Researcher: The target is a CSD domain-containing protein from Micrococcales: MSASDKPPAADLATITTWLPEESHGVATTDTDRHEVWIFFPMLRGGLRTDQLYVGKRVHLTYEPTPDQDGYKWIGIEVTPLPR

The starting binder is a nanobody, numbered sequentially along its chain: QVQLQESGGGLVQAGGSLRLSCAASERTISNYPFGWFRQGPGKEREFAAAIFPGLGRTYYADSVKGRFTISRDNDKNTVYLQMNSLKPDDTAVYYCAAINLSPRSGSATRVSIWYWGQGTQVTVSS

Co-folded model of the target and the binder:
């Protein structure tokens, strides 16, 4: 495959910050409590910006990024939980 | 503060290409996500493309996928938007933007703000 040498991390996560006017925020992962920066182009699986709020549960893929004021993780895809 | 200056806009025939540049203040682009947004006549501003720090992952609006490519040159503190196969619907003012997570507001460490350039006009004639 042409993918990079390691796969991105994946986990269930909770939206812990959401700024509706700018359509970005932070999701906190279940396993290691990583704080992951997310924004609206990452939303997949029919998930829309108006469906995000603090406390919402999502599935998240994410990767490391240079430190941005304490955030070392950036989202890749944010999807709704399966039923 | 991040200061952003766009250039490279102009008039081009449909099917043509333009390359937009966004020069950022020194030492800023390697640490921030950068994006291009556009606002067509009588329309709301819309997302076009973004590039993230680190591995440089890119995102595109569906309307530009396959035609536009965002890239950056960290040594020159510059982000680029290569626009190919331009259509009249691509006519817009294009804005470069950066997100800064610095805690400028005194809130917790999660303050996020988009910084905007002045805009550069792209006009695509048929």
């Amino acid at each position: 495959m042409s993918a990079s040498d390691k796969p991105p991390a994946a986990d269930l996560a909770t939206i812990t910050t959401w700024l509706p006017e700018e359509s970005h925020g932070v999701a906190t992962t279940d396993t290691d409590r990583h704080e992951v920066w997310i924004f609206f182009p990452m939303l997949r699986g029919g998930l829309r910006t108006d469906q995000l709020y603090v406390g919402k549960r999502v599935h998240l893929t994410y990767e490391p990024t240079p430190d941005q004021d304490g955030y070392k993780w950036i989202g890749i895809e944010v999807t709704p939980l399966p039923r | 503060q991040v200061q952003l200056q766009e250039s490279g806009g102009g008039l081009v025939q449909a099917g043509g290409s333009l390359r937009l540049s966004c020069a950022a203040s020194e030492r800023t682009i390697s640490n921030y996500p950068f994006g291009w947004f556009r606002q067509g006549p009588g329309k709301e501003r819309e997302f076009a493309a973004a590039i993230f720090p680190g591995l440089g992952r890119t995102y595109y609006a569906d309307s530009v996928k396959g035609r536009f490519t965002i890239s950056r040159d960290n040594d020159k503190n510059t982000v680029y938007l290569q626009m190919n196969s331009l259509k009249p619907d691509d006519t817009a003012v294009y804005y470069c933007a950066a997100i800064n997570l610095s805690p400028r507001s005194g809130s917790a460490t999660r303050v996020s703000i988009w910084y905007w350039g002045q805009g550069t006009q792209v006009t695509v004639s048929s």

Modeller: Every structure and outcome here is a computed prediction, with no lab measurement.

Researcher: Binder Asn31 hydrogen-bonds through its backbone to target Gln68, Pro33 rests on target Trp37, and Arg57 salt-bridges target Glu63 and touches Ile76. Is binding lower or higher after p.Asn31Asp+p.Pro33Gln+p.Arg57Thr?

Modeller: Predicted lower, so the starting design stays. No reliable pose emerges. Losing the salt bridge may contribute, but the three effects cannot be separated.

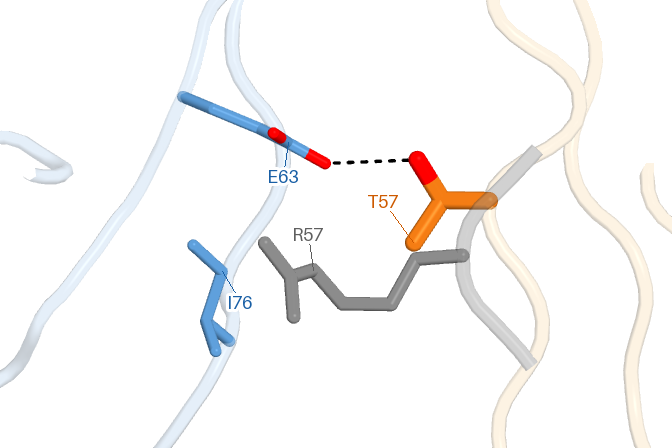
The p.Arg57Thr site with target Glu63 and Ile76, showing the old side chain in gray, the new in orange and target residues in blue. In every panel, a dashed line is a polar contact in that particular model; the discussion ignores those that don't recur across predictions.

Researcher: Binder Leu55 grazes target Glu63, Ser112 grazes target Trp37 and its surroundings, and Trp114 contacts target Glu22, His24 and Phe39. Is p.Leu55Arg+p.Ser112Ala+p.Trp114Phe likely to reinforce the interaction?

Modeller: Yes, reinforcement is predicted, and all three carry forward. The binder shifts. Its Arg55 salt-bridges target Glu63 and hydrogen-bonds to the target's Lys6 backbone, Ala112 meets target Trp37, and Phe114 keeps target His24. Charge pairing plausibly helps, though no substitution is isolated.

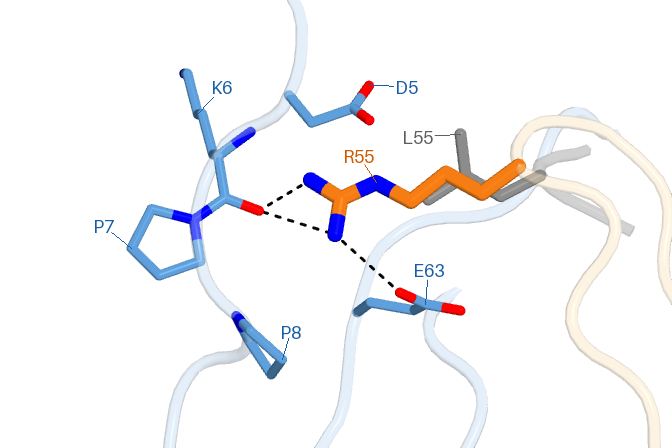
The p.Leu55Arg site with target Lys6 and Glu63.

Researcher: In CDR3, Leu101, Val111 and Ala112 all touch target Trp37, and Val111 also covers target Thr17, His24, Gly25 and Val26. Is p.Leu101Val+p.Val111Thr+p.Ala112Val better, worse or tied against the best design so far?

Modeller: Predicted worse. Both new valines contact target Trp37, but Thr111 has no stable partner. Replacing a methyl with a hydroxyl may spoil nonpolar packing there, although the other substitutions could contribute.

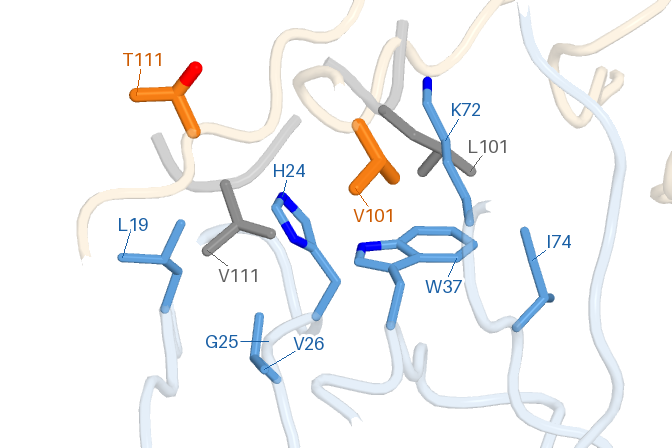
The p.Leu101Val+p.Val111Thr sites with target Val26, Trp37 and Lys72.

Researcher: Binder Arg110 salt-bridges target Glu22. Does p.Arg110Lys strengthen binding?

Modeller: No, predicted binding stays about the same, and arginine remains. The lysine only brushes target Val26, suggesting that this bridge adds little.

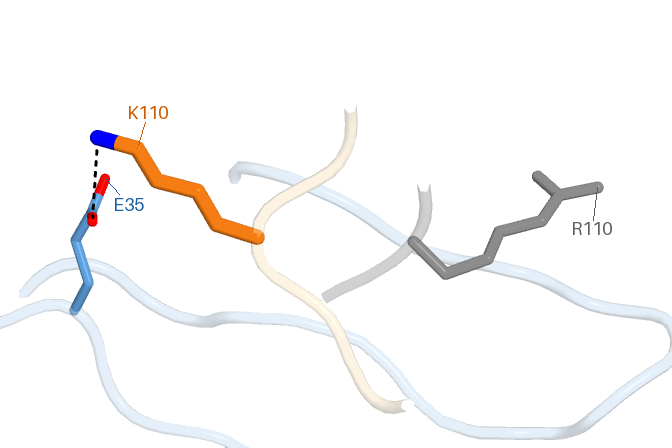
The p.Arg110Lys site with target Glu35, the old binder overlaid on the new pose.

Researcher: Binder Ala112 sits against target Trp37. Is p.Ala112Asn worth it?

Modeller: Probably not; binding is predicted to fall sharply. The mutant has no dependable pose to inspect, but a larger, polar amide may fit poorly against that ring.

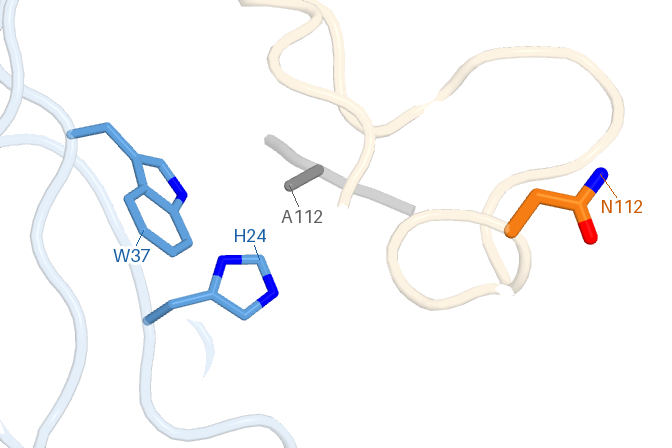
The p.Ala112Asn mutant overlaid on the earlier pose, with target His24 and Trp37.

Researcher: Asn31 in CDR1 now only skims target Pro66 and Gln68. Is binding lower or higher after p.Asn31Ser?

Modeller: Neither; the prediction is essentially unchanged, so asparagine stays. Serine contacts target Asp67, and either small, neutral side chain seems acceptable.

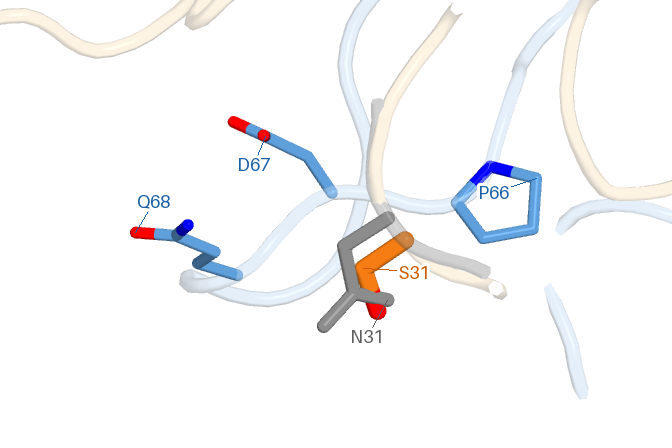
The p.Asn31Ser site with target Pro66, Asp67 and Gln68.

Researcher: Gly54 in CDR2 hardly reaches target Pro66. Is p.Gly54Pro likely to reinforce the interaction?

Modeller: Yes, that is the prediction, and this becomes the best design so far. Proline nestles against target Ser4, Glu63 and Pro66. Its ring probably adds packing and stiffens the loop, outweighing contacts lost by binder Ala50 and Tyr59.

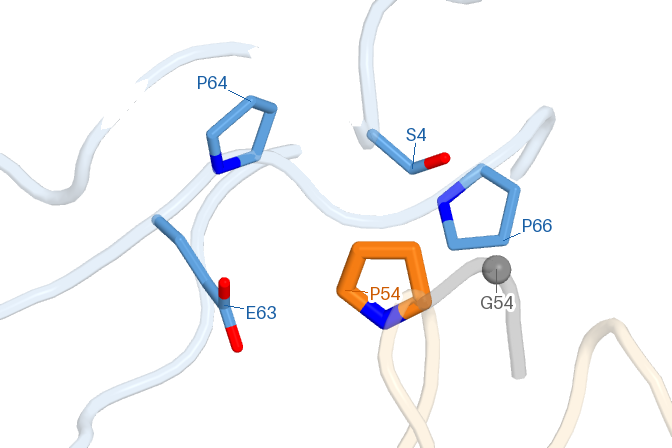
The p.Gly54Pro site with target Ser4, Glu63 and Pro66.

Researcher: Binder Ala112 still rests on target Trp37. Would you tag p.Ala112Thr better, worse or a tie?

Modeller: Worse, as modelled. Threonine touches target His24 and hydrogen-bonds to target Trp37, but binder Val111 loses target Thr17, His24 and Gly25. The extra bulk apparently dislodges its neighbour, costing more than the hydrogen bond repays.

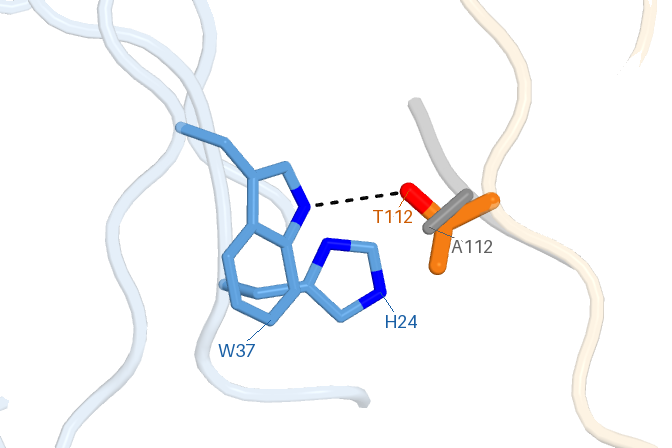
The p.Ala112Thr site with target His24 and Trp37.

Researcher: Binder Pro33 lightly touches target Trp37, Gln68 and Ile74. Val111 covers target Thr17, Leu19 and His24 through Val26, while Phe114 meets target His24 and Phe39. Does p.Pro33Val+p.Val111Ser+p.Phe114Thr strengthen binding?

Modeller: No, predicted binding gets much weaker. Val33 lies against target Trp37, but binder Ser111 and Thr114 make only glancing contacts. Trading two hydrophobic side chains for smaller polar ones is a likely cause, though individual shares are unknown.

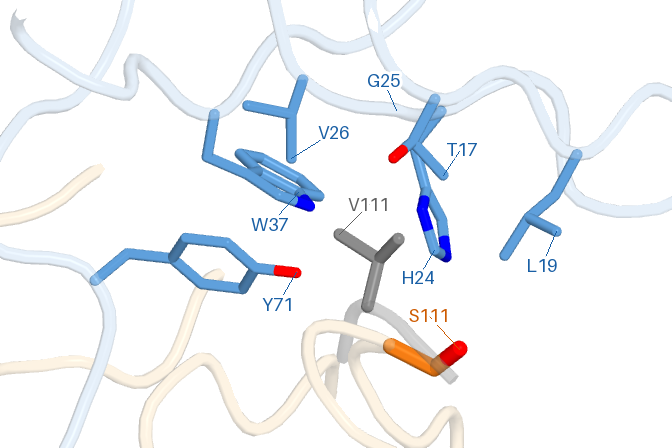
The p.Val111Ser site with target Thr17, Leu19 and Val26.

Researcher: Binder Pro54 contacts target Ser4, Glu63 and Pro66. Arg55 pairs with that glutamate and hydrogen-bonds to the target backbone at Ser4 and Lys6. Is p.Pro54Val+p.Arg55Phe worthwhile?

Modeller: Probably not; a drop in binding is expected. Valine keeps only target Pro66. Phenylalanine lies against target Ser4 and Glu63 but cannot supply arginine's charge or hydrogen bonds, which may explain part of the loss.

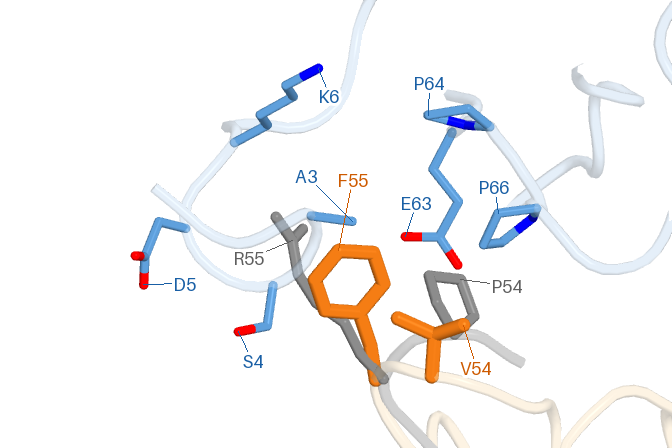
The p.Pro54Val+p.Arg55Phe sites with target Ser4, Lys6, Glu63 and Pro66.

Researcher: Phe52 in CDR2 contacts target Trp37, Phe39, Met42 and Ile74, while Ser105 in CDR3 has no lasting contact. Is binding lower or higher after p.Phe52Met+p.Ser105Arg?

Modeller: Predicted higher, and both are kept. Methionine retains the same partners, and arginine finds none. Binder Pro33, Pro53 and Ile99 gain packing against target Trp37, Ile74 and Phe39, respectively. Flexible methionine may let this hydrophobic patch settle, but arginine's contribution cannot be excluded.

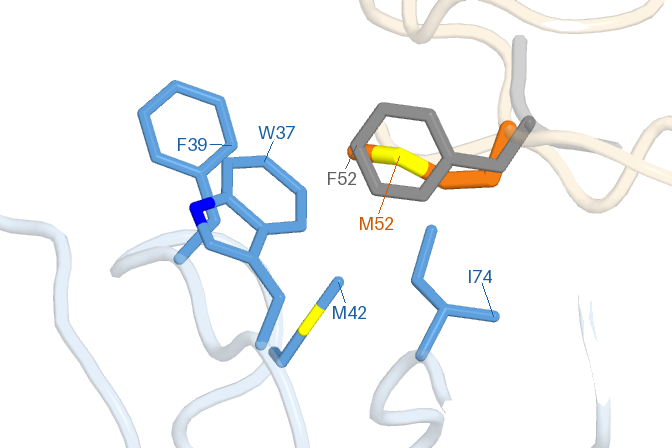
The p.Phe52Met site with target Trp37, Phe39, Met42 and Ile74.

Researcher: Phe34 in CDR1 makes no persistent target contact. Is p.Phe34Met likely to reinforce the interaction?

Modeller: No, it is predicted to stay as is, so phenylalanine remains. Methionine also stays clear of the target, and a new contact between binder Asn31 and target Pro66 seems to matter little.

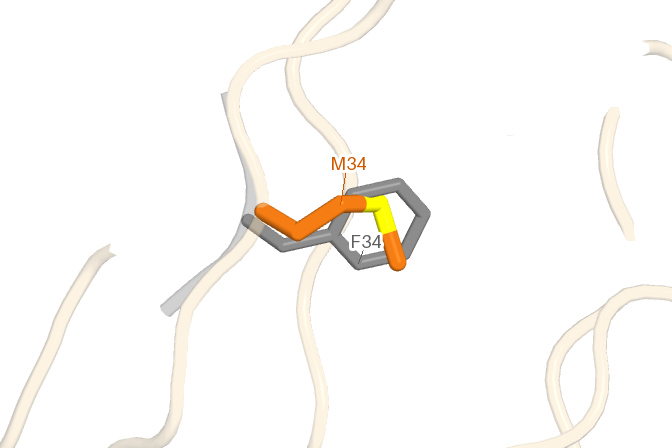
The p.Phe34Met site, with no target residue near enough to draw.

Researcher: Asn100 in CDR3 also lacks a stable target partner. Is p.Asn100Asp better, worse or a tie?

Modeller: Better by prediction, so it carries forward. Aspartate has no partner either. Binder Pro53 gains target Thr65, while binder Leu101 loses a backbone hydrogen bond to target Tyr71. These contacts do not clearly explain the gain.

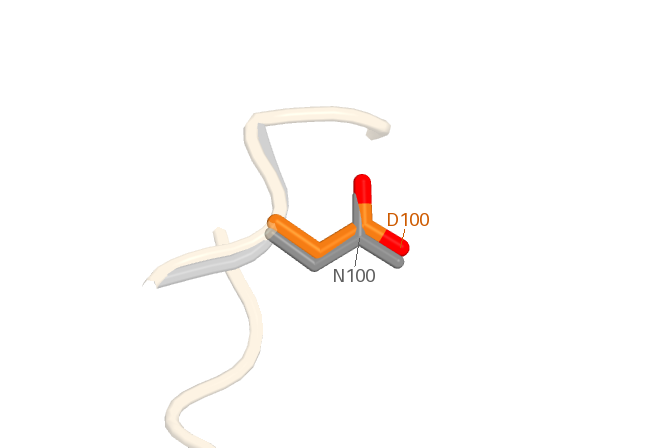
The p.Asn100Asp site, with no target residue within drawing range.

Researcher: Binder Pro33 rests on target Trp37, while Asn31 and Arg110 just brush target Pro66 and Leu19, respectively. Does p.Asn31His+p.Pro33Ser+p.Arg110Lys strengthen binding?

Modeller: No, computed binding weakens. Histidine remains peripheral, lysine makes no lasting contact, and serine only grazes target Trp37 and Ile74. Lost proline packing is a plausible cause, though it is not isolated.

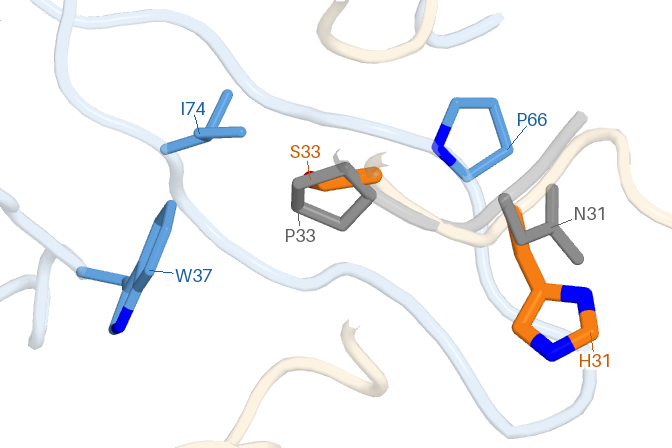
The p.Asn31His+p.Pro33Ser sites with target Trp37, Pro66 and Ile74.

Researcher: Binder Leu101 touches target Trp37, and Phe114 spans target Glu22, His24 and Phe39. Is p.Leu101Pro+p.Phe114Leu worth making?

Modeller: Probably not; binding is predicted to fall. Proline adds target Lys72 and Ile74, and binder Asp100 salt-bridges that lysine, but Leu114 keeps only target His24. Lost aromatic packing or a proline-constrained backbone may outweigh the additions.

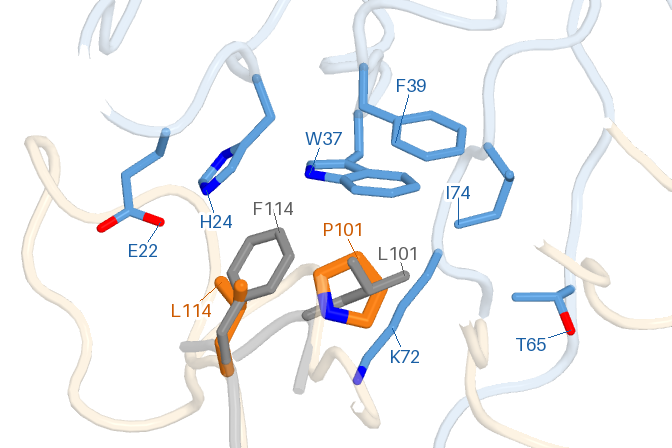
The p.Leu101Pro+p.Phe114Leu sites with target His24, Trp37, Phe39 and Lys72.

Researcher: Binder Asn31 still skims target Pro66. Is binding lower or higher after p.Asn31Asp alone?

Modeller: Predicted lower. Aspartate only grazes target Pro66 and Gln68, and binder Pro53 loses target Thr65. Since neutral serine is tolerated, repulsion from nearby target Asp67 is a reasonable inference.

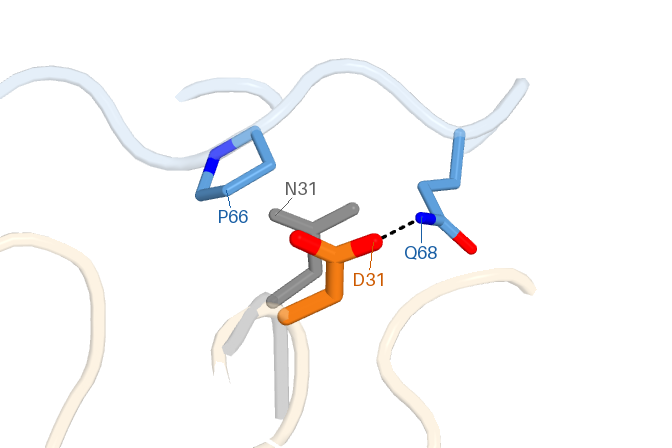
The p.Asn31Asp site with target Pro66 and Gln68.

Researcher: Which design is best overall?

Modeller: The one carrying p.Phe52Met+p.Gly54Pro+p.Leu55Arg+p.Asn100Asp+p.Ser105Arg+p.Ser112Ala+p.Trp114Phe. It has a confidently modelled interface and is predicted to bind far better than the start: QVQLQESGGGLVQAGGSLRLSCAASERTISNYPFGWFRQGPGKEREFAAAIMPPRGRTYYADSVKGRFTISRDNDKNTVYLQMNSLKPDDTAVYYCAAIDLSPRRGSATRVAIFYWGQGTQVTVSS

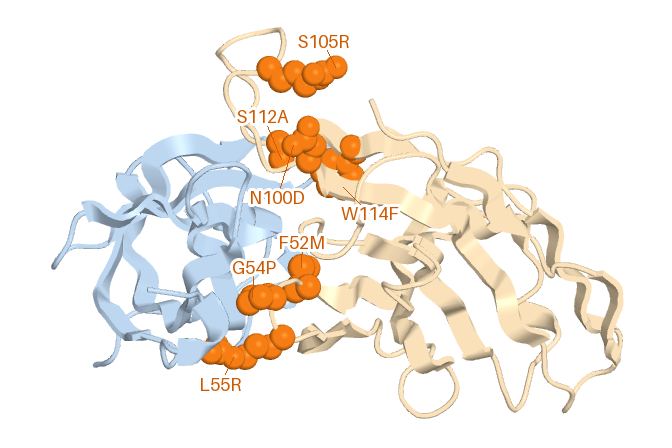
The final complex, with the target pale blue, the binder pale orange and side chains differing from the start as orange spheres.

Researcher: What does this target want from a binder?

Modeller: The predictions favor nonpolar cover over target Trp37, Phe39, Met42 and Ile74, supplied by binder Pro33, Met52, Pro53, Ile99 and Leu101. Framework Phe47 and CDR2 Tyr59 extend that cover around target Pro41. In CDR2, they favor rigid Pro54, with positive Arg55 and Arg57 facing target Glu63. In CDR3, they favor hydrophobic Val111 against target Leu19 and Val26, tiny Ala112 against target Trp37, and aromatic Phe114 across target His24 and Phe39. Binder Asp100 helps for unclear reasons.

They disfavor extra bulk at binder position 112 and negative charge at 31. Less certainly, because those substitutions come in combinations, they also disfavor polar residues at 33, 111 and 114, and losing either CDR2 arginine.